Researcher: The target is an immunity protein from Enterobacterales: MINFKEMIERESVENILLYLAPLRSFPDIDNMFVRYKFEIIEKGLLYPAYANLLKGGMFIEDEKGHTRKGPNWKEPEFVTKKKYGIE

The starting binder is a nanobody, numbered sequentially along its chain: QVQLVESGGGLVQAGGSLRLSCTASGYKFGLYLMAWYRQAPGKERELVAAIGKGGGENYADSVKGRFTISRDNTKNTVSLQMDSLKPEDTAVYYCNALEGDRENFITLSFWGQGTQVTVSS

How does it sit?

Modeller: Every structure and binding effect here is computed, not measured. The binder's CDR2 hydrogen-bonds to target Asn31 through the backbone of Gly55 and Gly56, and to the backbone of target Val34 through Asn58. Binder Leu33, Leu47, Ala50 and Leu98 cover a hydrophobic patch formed by target Phe38 and Ile41. Framework Tyr37 hydrogen-bonds to target Glu42, while CDR3 reaches target Gly44, Ala51 and Glu61.

Researcher: Binder Gly54 grazes target Pro27, Asp30 and Asn31, while Gly56 and Asn58 make those hydrogen bonds. How would G54Y/G56N/N58Y change engagement?

Modeller: It is predicted to weaken engagement, and no reliable pose emerges. Larger residues may disturb CDR2's hydrogen bonds, though no single mutation can be blamed.

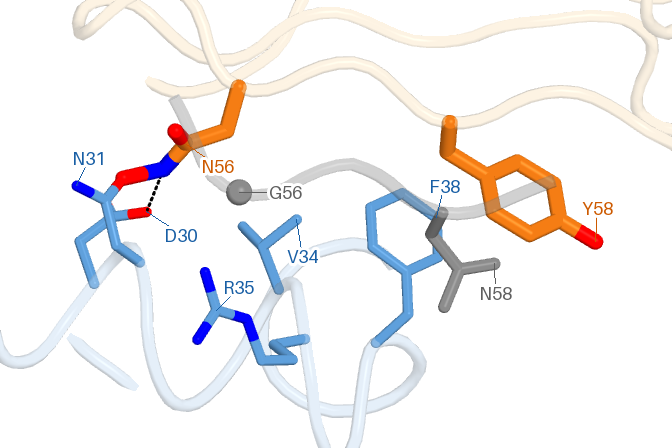
N58Y and G56N near target Asn31, Val34 and Phe38, with old side chains gray, new ones orange and target residues blue. In every panel, a dashed line is a polar contact in that particular model; only those that persist from model to model count as bonds in the text.

Researcher: Binder Tyr32 lies against target Asp30, Ile41 and Tyr47. Would you expect Y32R/G56T/N58L, which also replaces the same hydrogen-bonding pair, to help?

Modeller: No, it should hinder engagement greatly, with no dependable placement. Losing Gly56 and Asn58 may again matter, but Arg32 could contribute.

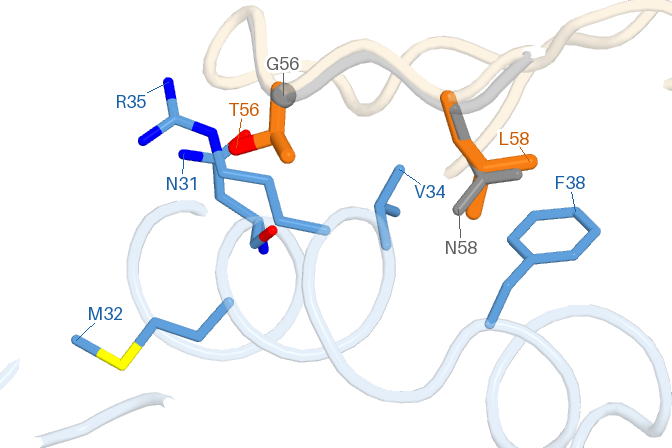
N58L and G56T overlaid on the parent's pose, near target Asn31, Val34 and Phe38.

Researcher: What happens to binding if we go with Y32V, changing only that tyrosine?

Modeller: Predicted binding is roughly unchanged, so the starting design remains the parent sequence. Val32 keeps only the contact with target Asp30, and binder Thr107 loses its hydrogen bond to target Gly44. The ring seems dispensable.

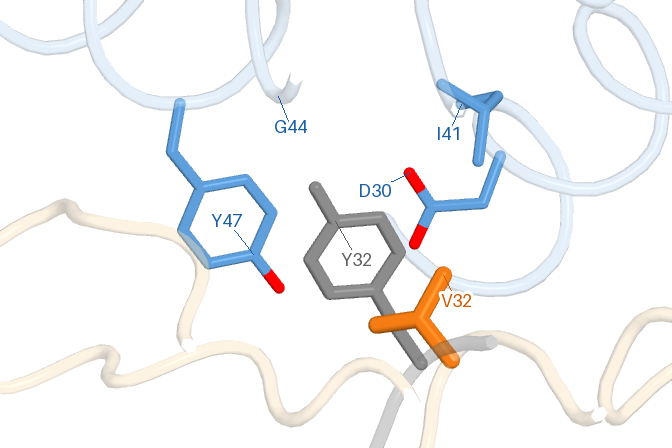
Y32V with target Asp30, Ile41, Gly44 and Tyr47.

Researcher: Binder Leu33 touches target Phe38 and Ile41, Glu57 skims target Val34 and Arg35, and Gly100 skims target Tyr47. Weaker or stronger with L33V/E57T/G100K?

Modeller: Stronger in the prediction, and this becomes the parent sequence. Val33 keeps only target Ile41, and Thr57 stays peripheral. Lys100 forms a salt bridge with target Asp30 and lies against target Phe26 and Tyr47. Binder Phe105 also gains that tyrosine, while Arg102 loses its salt bridge to target Glu61. Lysine's hydrocarbon stem and positive tip plausibly suit aromatic rings beside an acid, but its contribution isn't isolated.

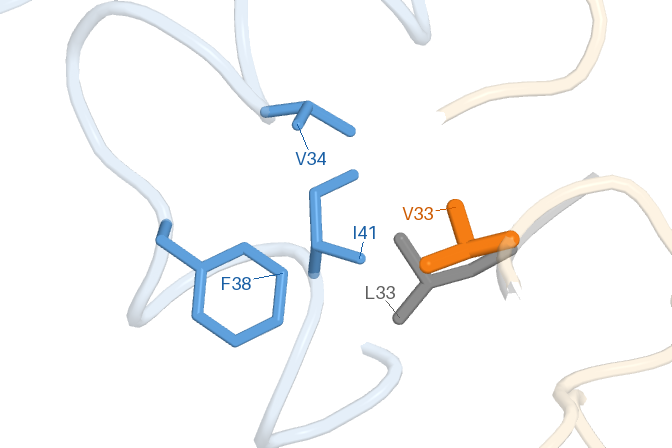
L33V with target Val34, Phe38 and Ile41.

Researcher: Binder Gly52, in CDR2, only brushes target Asn31 and Val34. How would G52L change engagement?

Modeller: It weakens predicted engagement. Leu52 contacts target Asp30, Asn31 and Val34, but binder Val33 leaves target Ile41, and the parent's backbone hydrogen bonds from Gly54 and Gly56 to target Asn31 disappear. Leucine probably props the loop away.

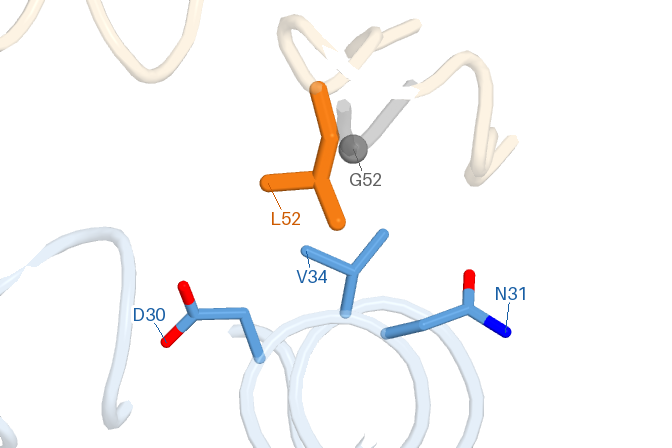
G52L with target Asp30, Asn31 and Val34.

Researcher: In the parent, Asn58 rests on target Val34 and hydrogen-bonds to the backbone there and at Arg35. Would you expect N58S to help?

Modeller: No, it should hinder engagement severely, and the pose becomes uncertain. Serine is polar too, but may be too short to reach that backbone.

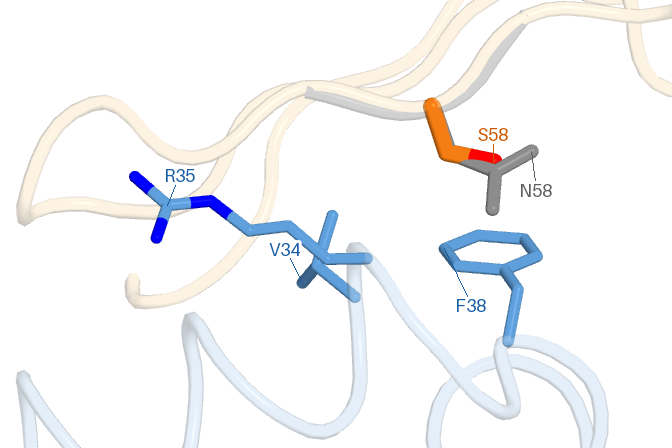
N58S overlaid on the parent's pose, near target Val34, Arg35 and Phe38.

Researcher: Binder Gly52 and Thr57 both graze target Val34, and Leu98 sits against target Ile41. What happens with G52W/T57I/L98I?

Modeller: Modelled binding gets much weaker, with no trustworthy pose. Tryptophan may crowd CDR2, as leucine seems to, though the other mutations could share the blame.

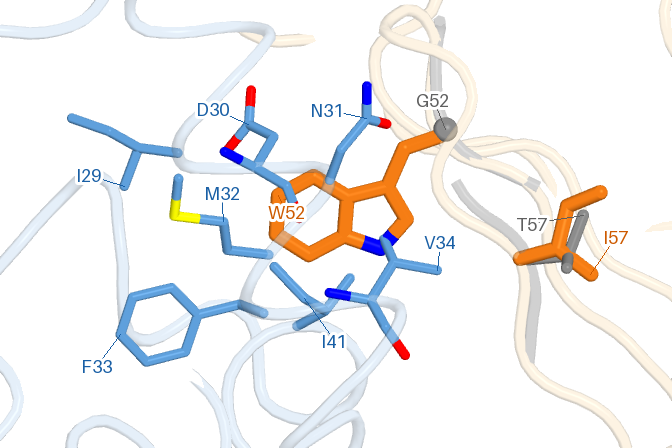
G52W and T57I overlaid on the parent's pose, near target Asp30, Asn31 and Val34.

Researcher: In this parent, Gly55 scarcely meets target Asn31. Weaker or stronger: the binder with G55K?

Modeller: Far weaker, by prediction. Lys55 makes the same glancing contact, so the contacts don't explain it. Perhaps the turn needs a backbone shape that glycine adopts more easily.

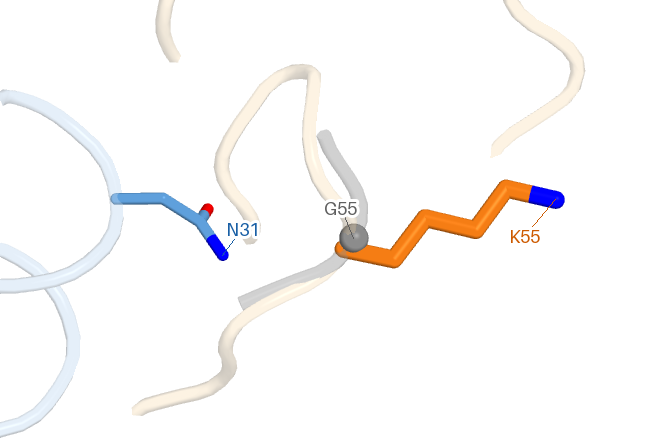
G55K with target Asn31.

Researcher: Binder Val33 touches target Ile41, Lys100 engages target Phe26, Asp30 and Tyr47, and Ile106 brushes that tyrosine. How would V33W/K100I/I106M change engagement?

Modeller: It is expected to weaken engagement sharply, leaving the placement unresolved. Isoleucine cannot form the salt bridge and tryptophan may be too bulky, but the effects can't be separated.

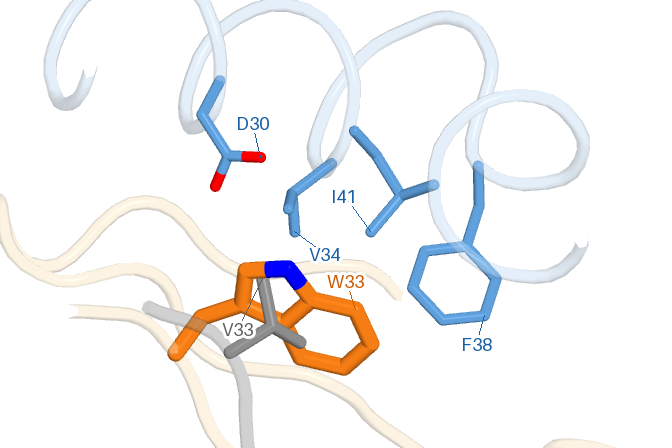
V33W with target Asp30, Val34, Phe38 and Ile41.

Researcher: Binder Gly54 and Gly56 hydrogen-bond to target Asn31 through their backbone, and Leu98 covers target Ile41. Would you expect G54A/G56L/L98F to help?

Modeller: No, it should hinder engagement greatly, and no clear pose appears. Replacing the glycines may distort the turn, or phenylalanine may fit the hydrophobic patch poorly.

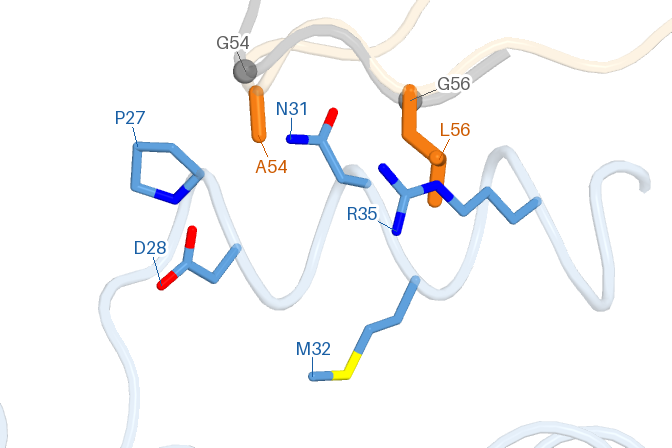
G56L and G54A overlaid on the parent's pose, near target Pro27, Asn31 and Arg35.

Researcher: Binder Ile106, in CDR3, hardly reaches target Tyr47. What happens to binding if we go with I106L?

Modeller: Predicted binding improves, and the mutation joins the parent sequence. Leu106 still only grazes target Tyr47, and binder Tyr32 loses contact with target Ile41. The contacts offer no explanation for the gain.

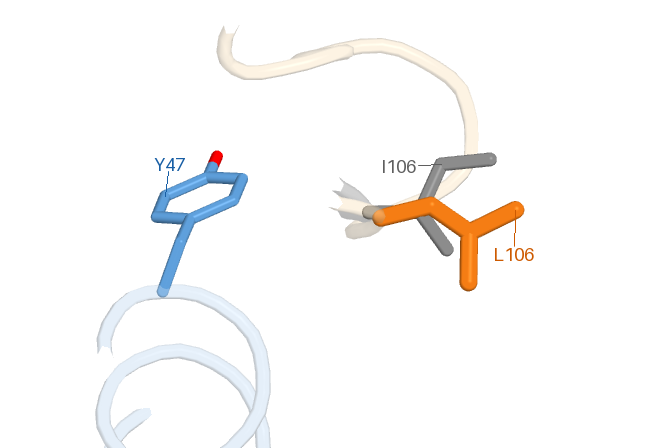
I106L with target Tyr47.

Researcher: Back at binder Gly52, with its light touch on target Asn31 and Val34: weaker or stronger with G52D?

Modeller: Much weaker as modelled, without a convincing pose. A carboxylate may be costly to bury here, and nearby target Asp30 could repel it.

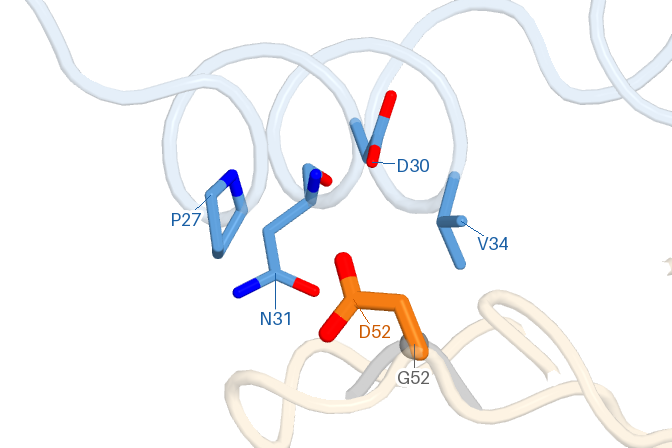
G52D overlaid on the parent's pose, near target Asp30, Asn31 and Val34.

Researcher: Binder Ala50 rests on target Phe38, Gly55 skims target Asn31, and Phe105 now contacts target Ala51 and Lys55. How would A50L/G55Y/F105T change engagement?

Modeller: It greatly weakens predicted engagement, and the binder can't be placed reliably. Replacing Gly55 might suffice, given G55K, but crowding at position 50 or losing the Phe105 ring could also matter.

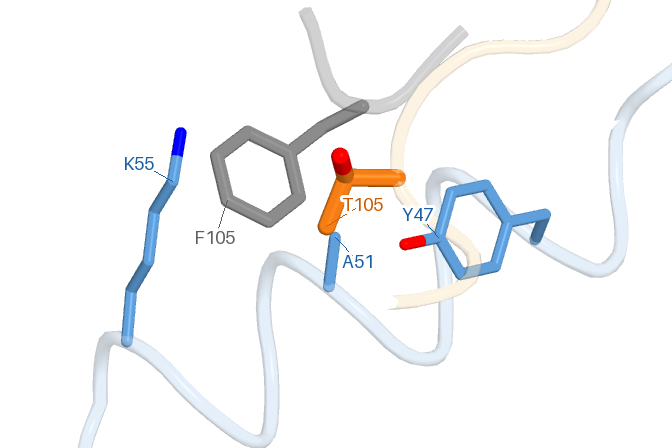
F105T with target Tyr47, Ala51 and Lys55.

Researcher: Binder Asp101, in CDR3, just brushes target Tyr47. Would you expect D101V to help?

Modeller: No, it should hinder engagement. Val101 has no lasting target contact. Binder Tyr32 regains target Ile41 and Phe105 gains target Tyr50, but Thr107 loses its hydrogen bond to target Gly44. Y32V loses that bond without penalty, so the cause may instead be a broader change in CDR3's shape.

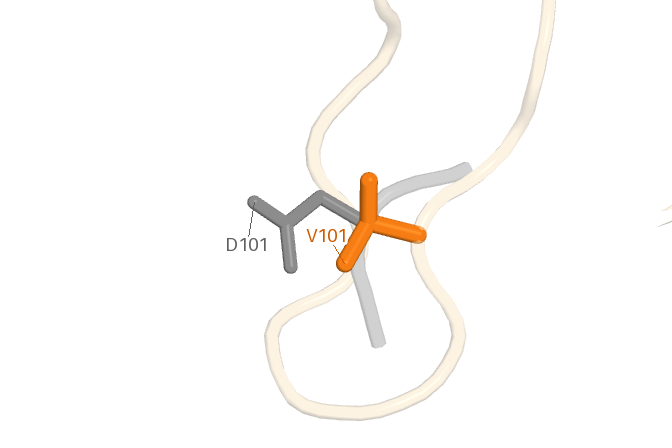
D101V, with no target residue near enough to draw.

Researcher: What happens if we go with G52A, at the binder glycine that grazes target Asn31 and Val34?

Modeller: Computed binding improves, and Ala52 enters the parent sequence. Its methyl group nestles against both residues, with no contacts lost elsewhere. It probably fills a gap too small for leucine.

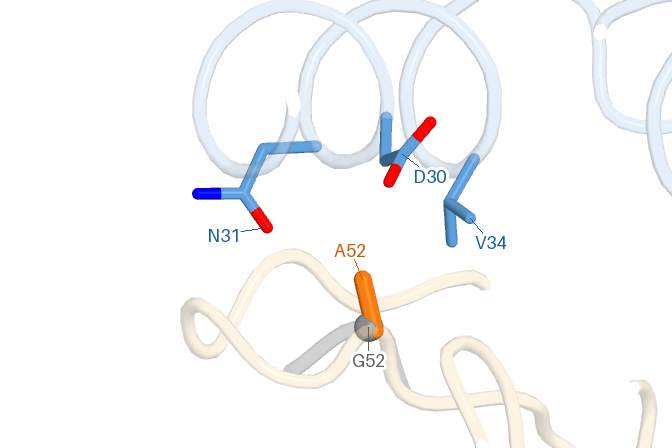
G52A with target Asp30, Asn31 and Val34.

Researcher: Binder Val33, in CDR1, leans on target Ile41. Weaker or stronger with V33F?

Modeller: Weaker, in the prediction. Phe33 reaches target Asp30, Val34 and Ile41, but binder Ala52 loses its packing and Lys100 its salt bridge. The ring seems to gain contacts by displacing its neighbours.

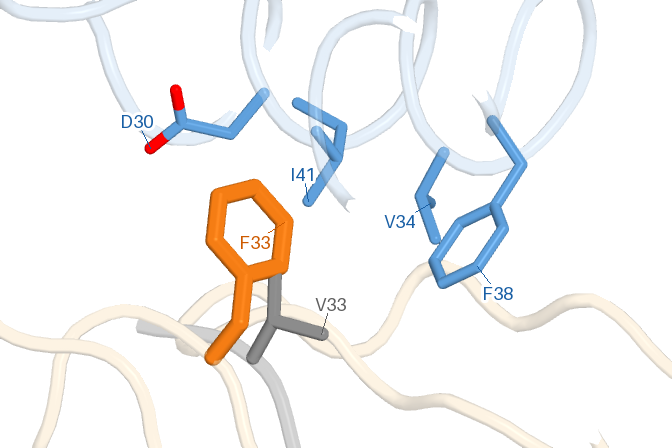
V33F with target Asp30, Val34, Phe38 and Ile41.

Researcher: Which design comes out best overall?

Modeller: The one carrying L33V/G52A/E57T/G100K/I106L. It has a confidently modelled interface and is predicted to bind far better than the start: QVQLVESGGGLVQAGGSLRLSCTASGYKFGLYVMAWYRQAPGKERELVAAIAKGGGTNYADSVKGRFTISRDNTKNTVSLQMDSLKPEDTAVYYCNALEKDRENFLTLSFWGQGTQVTVSS

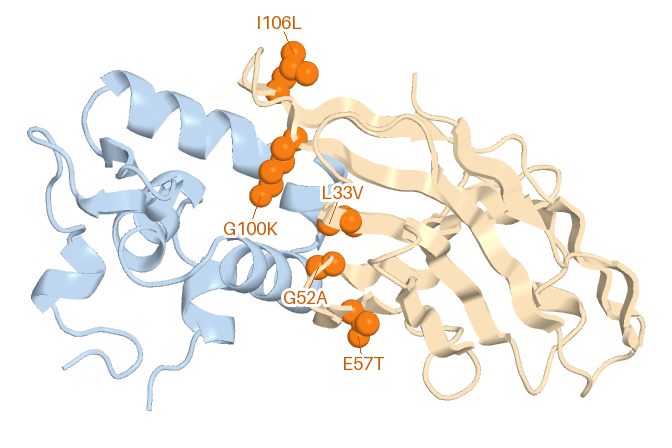
The final complex, with the target pale blue, the binder pale orange and side chains that differ from the start as orange spheres.

Researcher: What does this target want from a binder?

Modeller: The predictions favor a compact CDR2: glycines at 54 to 56 offering their backbone to target Asn31, Asn58 hydrogen-bonding to the backbone of target Val34, and just a methyl group at 52. They favor modest hydrophobic side chains over the central patch, with binder Leu47 and Ala50 on target Phe38, and Val33 and Leu98 on target Ile41.

Around that patch, the best design pairs Lys100 with target Asp30 and Tyr47, Tyr37 with target Glu42, Phe105 with target Ala51, and Thr107 with target Gly44, though none of these binder residues is varied alone. Leucine is preferred to isoleucine at binder position 106 for unclear reasons, and position 32 tolerates valine.

The predictions argue against bulk at binder positions 33 and 52, negative charge at 52, shortening Asn58, swapping Asp101 for valine, and adding side chains to the glycine turn. Extra packing seems to help only when the neighbouring interactions that matter stay in place.